The target was a DUF669 domain-containing protein from Eubacteriales.

Target sequence: MDNYAYLNALENDYQQAETAETGGRLPNGRYTAILNEARIYPPDEKKNYPRFSTSWVVTEGPYKGRFIYLSFNFTSQGFPYYKAFAKAVGVDVPHLAMLPDHLQDFSGKIGQLTLADDRQNPQYQRVFFDRLVGTGQVSDYLKPKAPASDPDFEPLPDEDDIPF

Starting minibinder: SEEEEAIEEAAEEAAEEAAEEYADVEPNETVMAPRRSGGFDFQAVVERDPETGNLTVTAMYIPDDEDEPLRSYKFIYN

All structures and binding outcomes described here were computed predictions, and none was measured in an experiment.

Round 1 made R35Q and Y61N in the starting binder, for a predicted gain. Position 35, on strand 1, had no stable target contact before or after. On strand 3, N61 kept the backbone hydrogen bond that Y61 had made to target Y81. The contacts did not explain the gain, but both changes were carried into the reference, the best design so far.

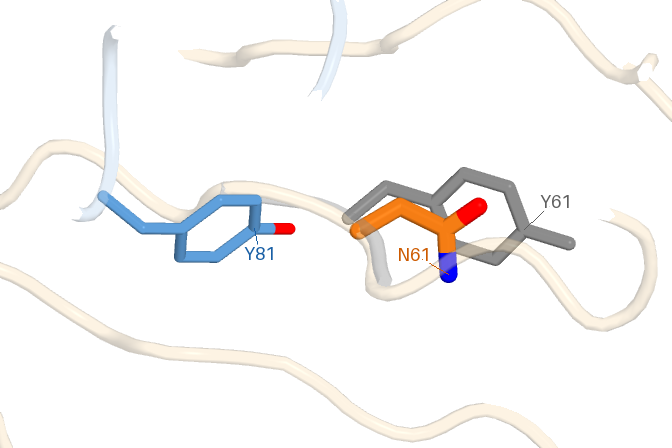
Y61N beside target Y81, with the old side chain in gray, the new one in orange and the target in blue. Only one of the repeated predictions is pictured each time, with dashes for its possible hydrogen bonds; a bond that most other predictions lack is treated as absent in the text.

Round 2 combined R36K with D41V and underperformed the reference in silico by a wide margin. R36, on strand 1, had hydrogen-bonded to the backbone of target D117 and rested against target R119, whereas the shorter lysine held neither contact. On strand 2, V41 touched target F128 but gave up the aspartate's salt bridge to target R119. Either change could have been responsible, and both were dropped.

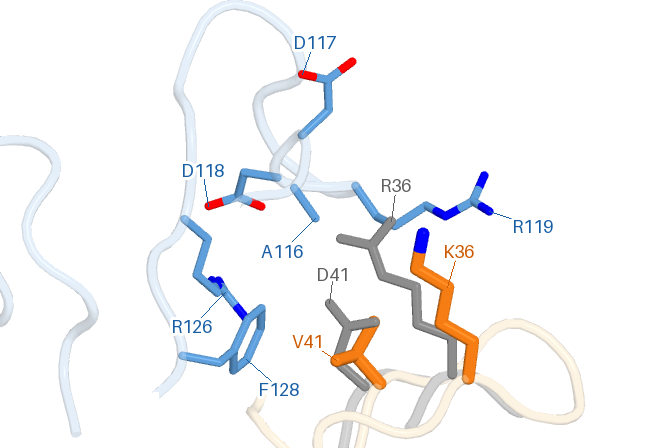
D41V and R36K with target residues including D117, R119 and F128.

In round 3, Q43R and M60Y brought a large predicted loss. Q43, on strand 2, had touched target Y81 and hydrogen-bonded to the backbone of target F129, while M60, on strand 3, lay against target P80 and Y81. The variant could not be placed reliably on the target and was discarded. Added bulk or charge near target Y81 may have been hard to accommodate.

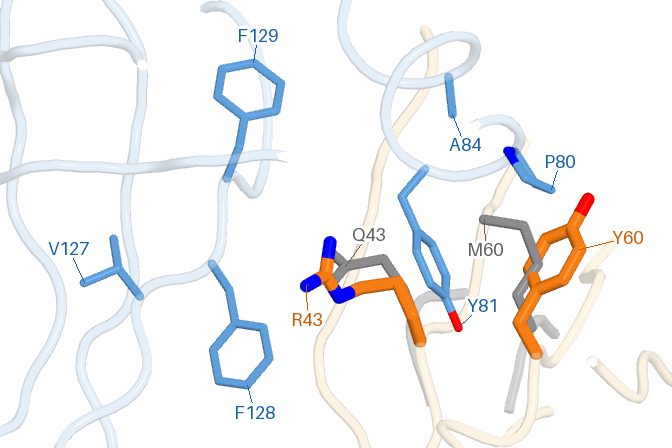
Q43R and M60Y near target P80, Y81, F128 and F129.

Round 4 tried P34Y alone, which outperformed the reference in silico. The strand 1 proline had touched target T114, F128 and D130, and the tyrosine settled against target A116 and F128. Its ring plausibly covered this patch better, and tyrosine generally suits a strand better than proline does. Although binder D41 lost its salt bridge to target R119, this design became the reference.

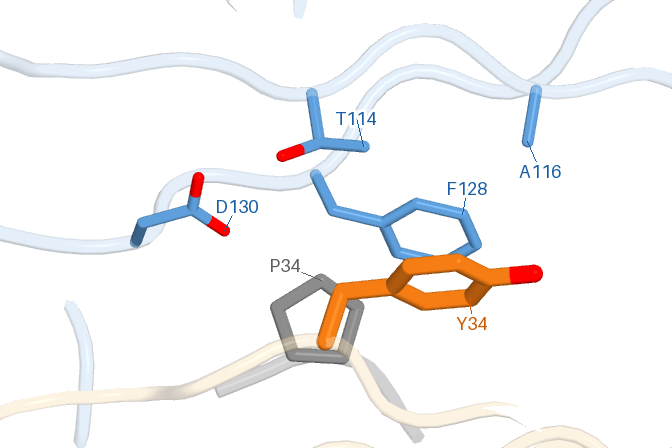
P34Y with target T114, A116, F128 and D130.

Round 5 paired D41V with E66Q and came out about level in silico. Position 41 traded contact with target R119 for a glancing touch on target F128. Loop residue 66 lost its backbone hydrogen bond to target Q77 and only brushed the surface. Neither change was kept. The tolerance of valine hinted that R36K had been costly in round 2, though the D41 salt bridge had still been present then.

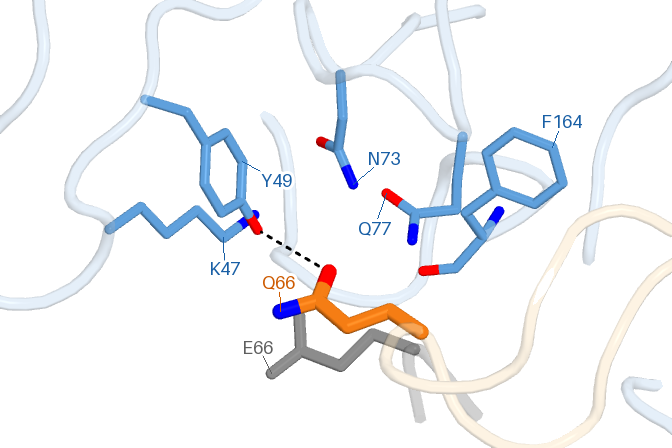
E66Q near target Y49, N73, Q77 and F164.

With D41Y and E66D, round 6 showed no appreciable predicted change. Y41 leaned on target R119 as the aspartate had, while D66 lacked the backbone hydrogen bond to target Q77. Neither that bond nor an acid at position 41 appeared essential in this background. The reference stayed as it was.

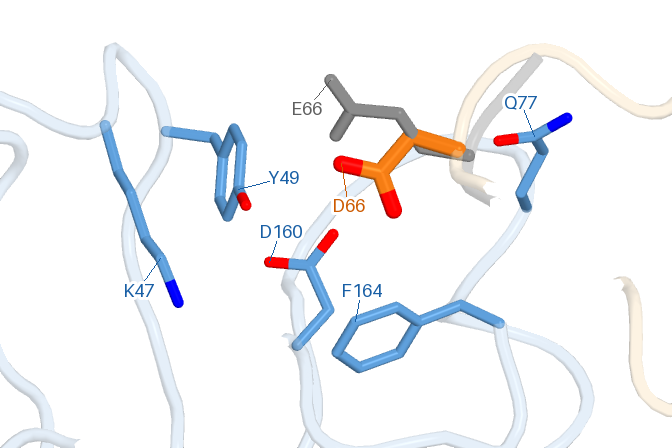
E66D near target Y49, Q77, D160 and F164.

Round 7 introduced R36Q and Q43N, and the predicted loss was large. Q36 did not hold the arginine's contact with target R119. N43, one methylene shorter than glutamine, still touched target Y81 but lost both the contact with target F128 and the hydrogen bond to the backbone of target F129. Reduced reach at either position could have accounted for the result, and the pair was set aside.

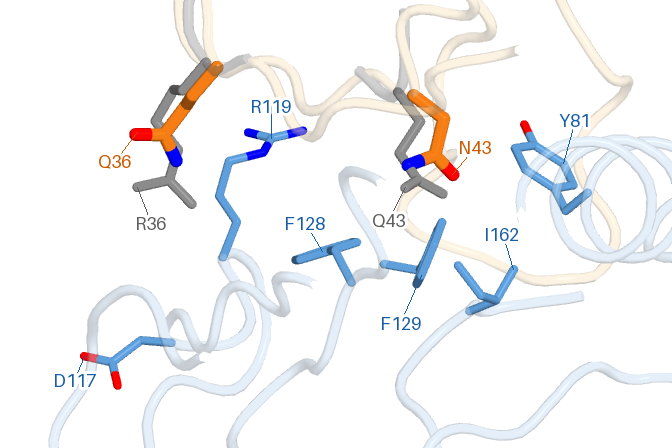
Q43N and R36Q with target Y81, D117, R119, F128 and F129.

Q43M and D64A, in round 8, gave a predicted gain. M43 gave up the hydrogen bond to target F129 but nestled among target Y81, F128 and F164, aromatic surroundings that suit a flexible, nonpolar side chain. In the loop, A64 stayed against target Q120 while losing the aspartate's hydrogen bond to it and its salt bridge to target R119. Binder D41 regained its own bridge to that arginine. The credit could not be divided, and both changes entered the reference.

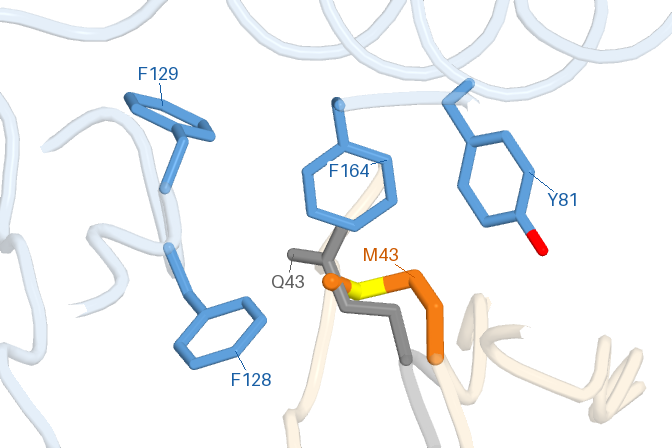
Q43M among target Y81, F128, F129 and F164.

Round 9 made the single change M43N, which underperformed heavily in silico. Where methionine had sat against target Y81, F128 and F164, asparagine only grazed target Y81, F128 and F129. Binder R36 also lost contact with target R119, and binder D41 its salt bridge. Consistent with round 7, asparagine seemed too short for this site. M43 was retained.

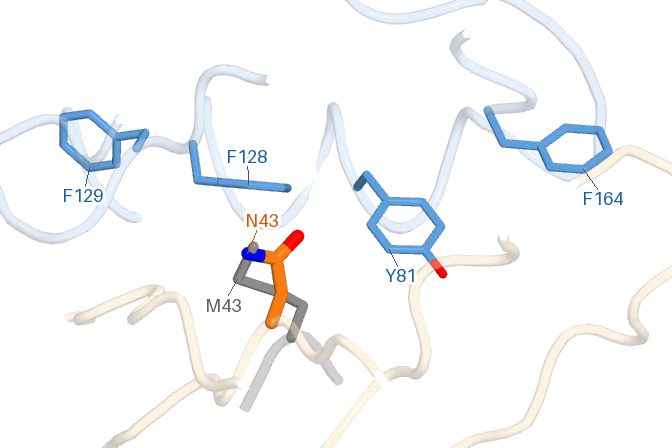
M43N with target Y81, F128, F129 and F164.

Round 10 tested Y22Q with M60L and returned a large predicted loss. On helix 1, Y22 had hydrogen-bonded to target R30 and lain along target R131. Q22 offered only a hydrogen bond to the latter, and neighbouring binder E21 lost its salt bridge to target R30. L60 kept contact with target Y81 and added target P80. This made the missing ring the likelier cause, though leucine was not cleared. Both changes were rejected.

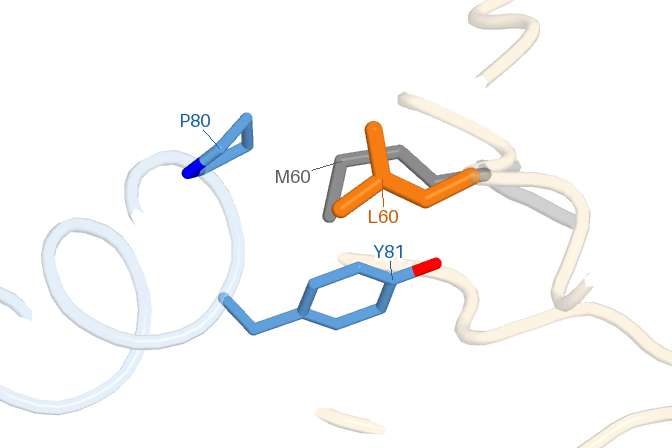
M60L beside target P80 and Y81.

In round 11, M32F with R36D underperformed severely in silico. M32, on strand 1, had filled a hydrophobic patch of target A84, F85, A88 and F129 while pairing its backbone with that of target D130. R36 had bonded to the backbone of target D117. No dependable bound arrangement emerged for the variant, which was dropped. The rigid ring may have fitted poorly, or the new acid may have been unfavourable near target D117.

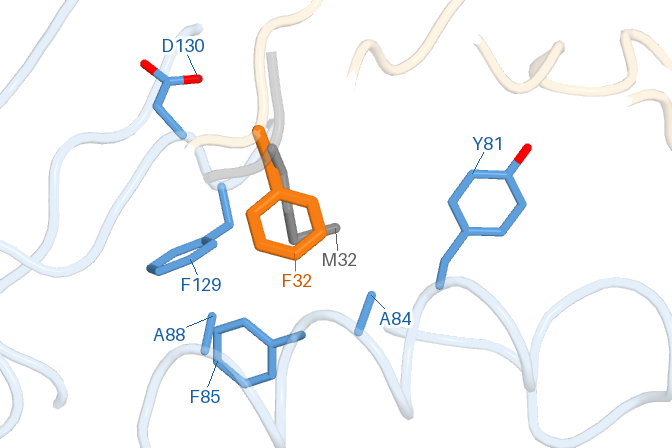
M32F near target A84, F85, A88, F129 and D130.

Round 12 made Y22S and Y34N, at a large predicted loss. S22 kept neither of the tyrosine's contacts with target R30 and R131, and the salt bridge from binder E21 to target R30 again disappeared. N34 still touched target F128, though with a smaller side chain. Losing aromatic surface at either site was a plausible cause, and both tyrosines stayed in the reference.

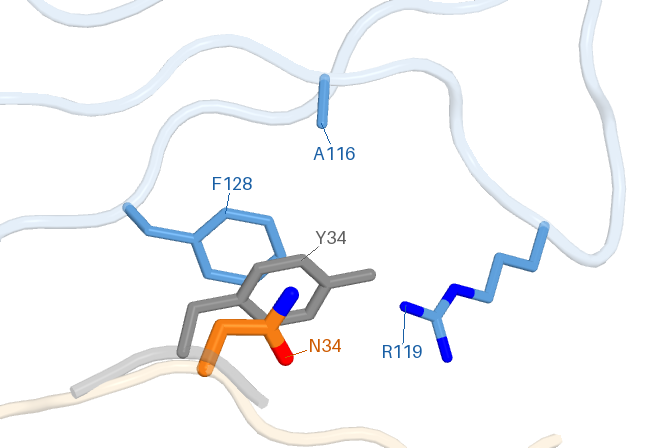
Y34N with target A116, R119 and F128.

Round 13 joined M43Q to E66L, giving a predicted loss. Q43 recovered the hydrogen bond to the backbone of target F129 but lost contact with target F164. L66 removed a charge that had sat close to the similarly negative target D161, touched target P163 and made a backbone hydrogen bond to target Q77. These mostly reasonable contacts did not explain the loss. The reference was unchanged.

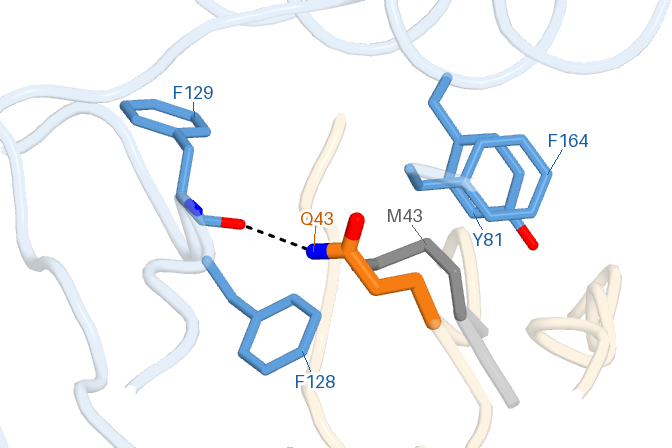
M43Q among target Y81, F128, F129 and F164.

Round 14 joined M43Q to N61Y and outperformed the reference in silico. Q43 touched target F128 and again bonded to the backbone of target F129. Y61 kept the backbone hydrogen bond to target Y81 and added a hydrogen bond to target R119. Binder Y34 also gained contacts with target T114 and A116 and a backbone hydrogen bond to target D130. The contrast with round 13 suggested that Y61 helped in this background, although it was not tested alone. Both changes were carried forward, restoring the starting residues at these positions.

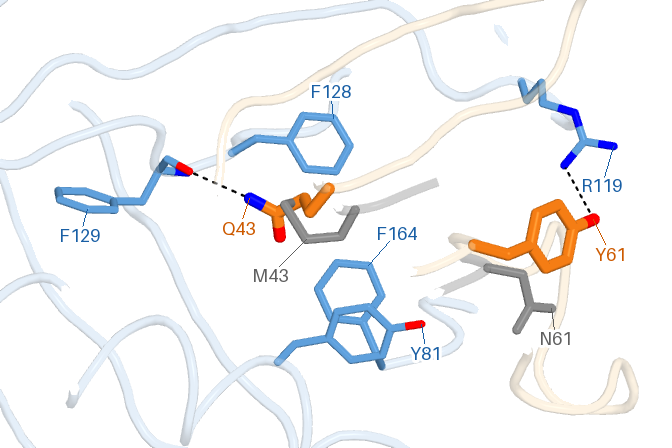
M43Q and N61Y with target Y81, R119, F128, F129 and F164.

E68H, alone in round 15, underperformed in silico. Glutamate and histidine made the same backbone hydrogen bond from this loop to target Q77, so the contacts offered no explanation. The negative charge may have mattered at longer range. E68 was kept.

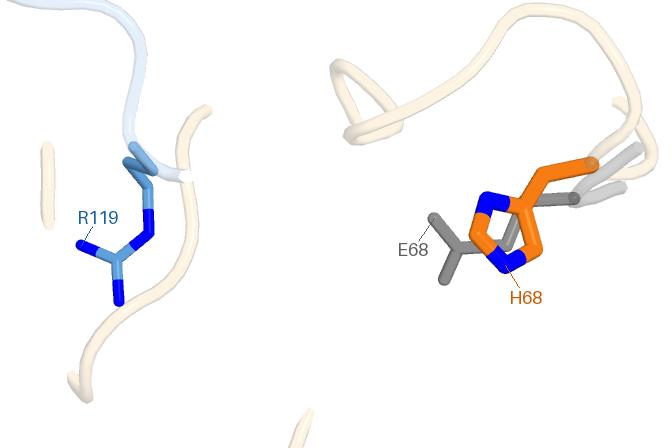
E68H shown with target R119.

Round 16 combined Y22E and A64Y for a large predicted loss. E22 replaced the tyrosine's hydrogen bond to target Q112 and its contact along target R131 with a salt bridge to that arginine. Binder D24 and E29 lost their own bridges to it, suggesting that the acids competed for one partner. Y64 made fuller contact with target R119 and Q120 than alanine had, but its separate effect was unknown. The pair was discarded.

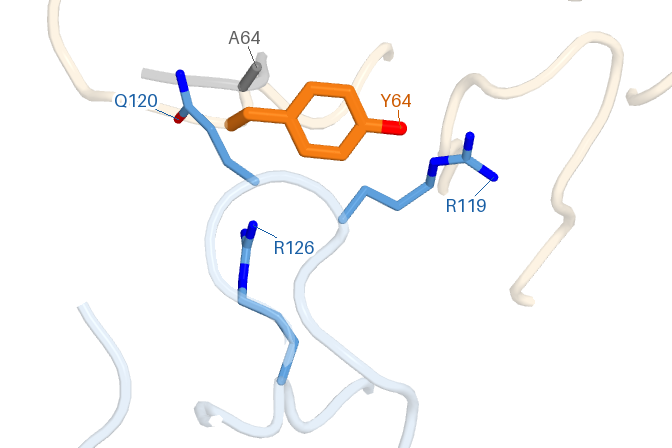
A64Y near target R119, Q120 and R126.

Round 17 tried Q43E by itself, and it underperformed sharply in silico. E43 still touched target F128, but the hydrogen bond to the backbone of target F129 was gone. Glutamate has nearly the shape of glutamine, yet is charged and lacks its amide donor. Because methionine had been accepted without that bond, an unpaired charge among aromatic residues was probably part of the cost. Q43 remained.

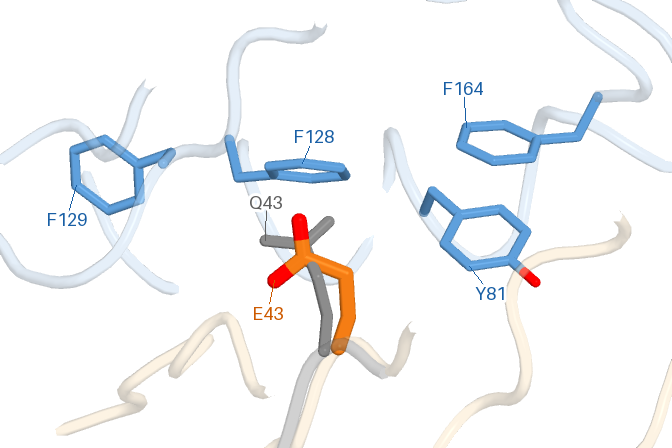
Q43E among target Y81, F128, F129 and F164.

In round 18, T30S and D41E produced a large predicted loss. In its loop, S30 preserved the threonine's contacts with target K87 and A88. E41 formed a salt bridge with target R119, which D41 had only skimmed. However, the hydrogen bonds from binder R36 to target D117 and from binder Y61 to target R119 disappeared. The longer acid may have disturbed that network, though a cost from S30 could not be excluded. Neither change was adopted.

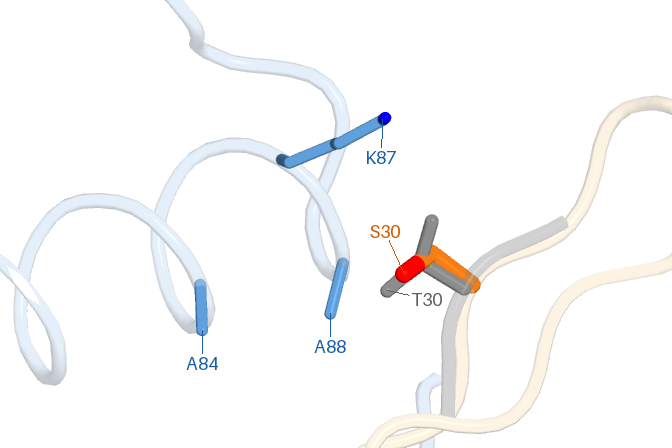
T30S near target A84, K87 and A88.

The best design overall was the reference from round 14. It differed from the start by R35Q, P34Y and D64A, and showed a large predicted gain over it, with a confidently modelled interface.

Final minibinder: SEEEEAIEEAAEEAAEEAAEEYADVEPNETVMAYQRSGGFDFQAVVERDPETGNLTVTAMYIPADEDEPLRSYKFIYN

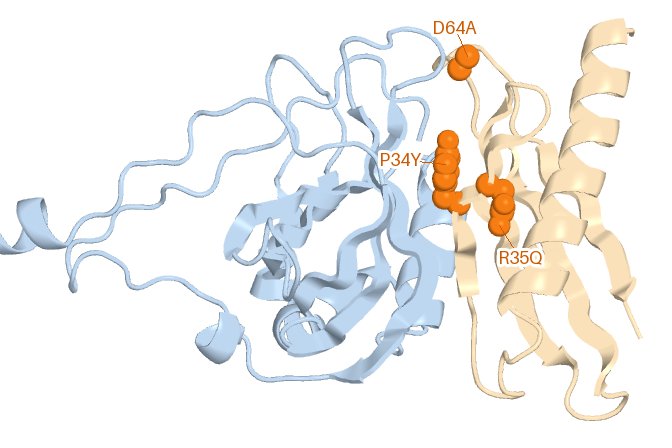
The final complex, with the target in pale blue, the binder in pale orange and the side chains that differ from the start as orange spheres.

The predictions favored a binder whose strands covered the nonpolar surface around target Y81, F128 and F129 while hydrogen-bonding to the target backbone. Tyrosine at binder position 34, against target T114, A116 and F128, was the only change to give a predicted gain on its own. Position 43 called for an uncharged side chain with enough reach, either glutamine to bond with target F129 or methionine to fit among the rings. Asparagine and glutamate there each caused large predicted losses. Binder M32 and M60 supplied flexible hydrophobic contacts, although their replacements were tested only in pairs.

Around this core, the predictions favored binder Y22 against target R131, with the acids at binder positions 24 and 29 bridging to that arginine and those at 21 and 47 to target R30 and K87. They also favored binder R36 reaching the backbone of target D117, binder Y61 bonding to target R119 in the final background, and glutamate over histidine at position 68. Every design that replaced Y22 or R36 showed a large predicted loss, always alongside a second change. Positions 41 and 66 tolerated some substitutions. The moves to avoid were shortening or charging residue 43, stripping the interface tyrosines at 22 and 34, and adding salt bridges to target R119 or R131 at the expense of existing bonds.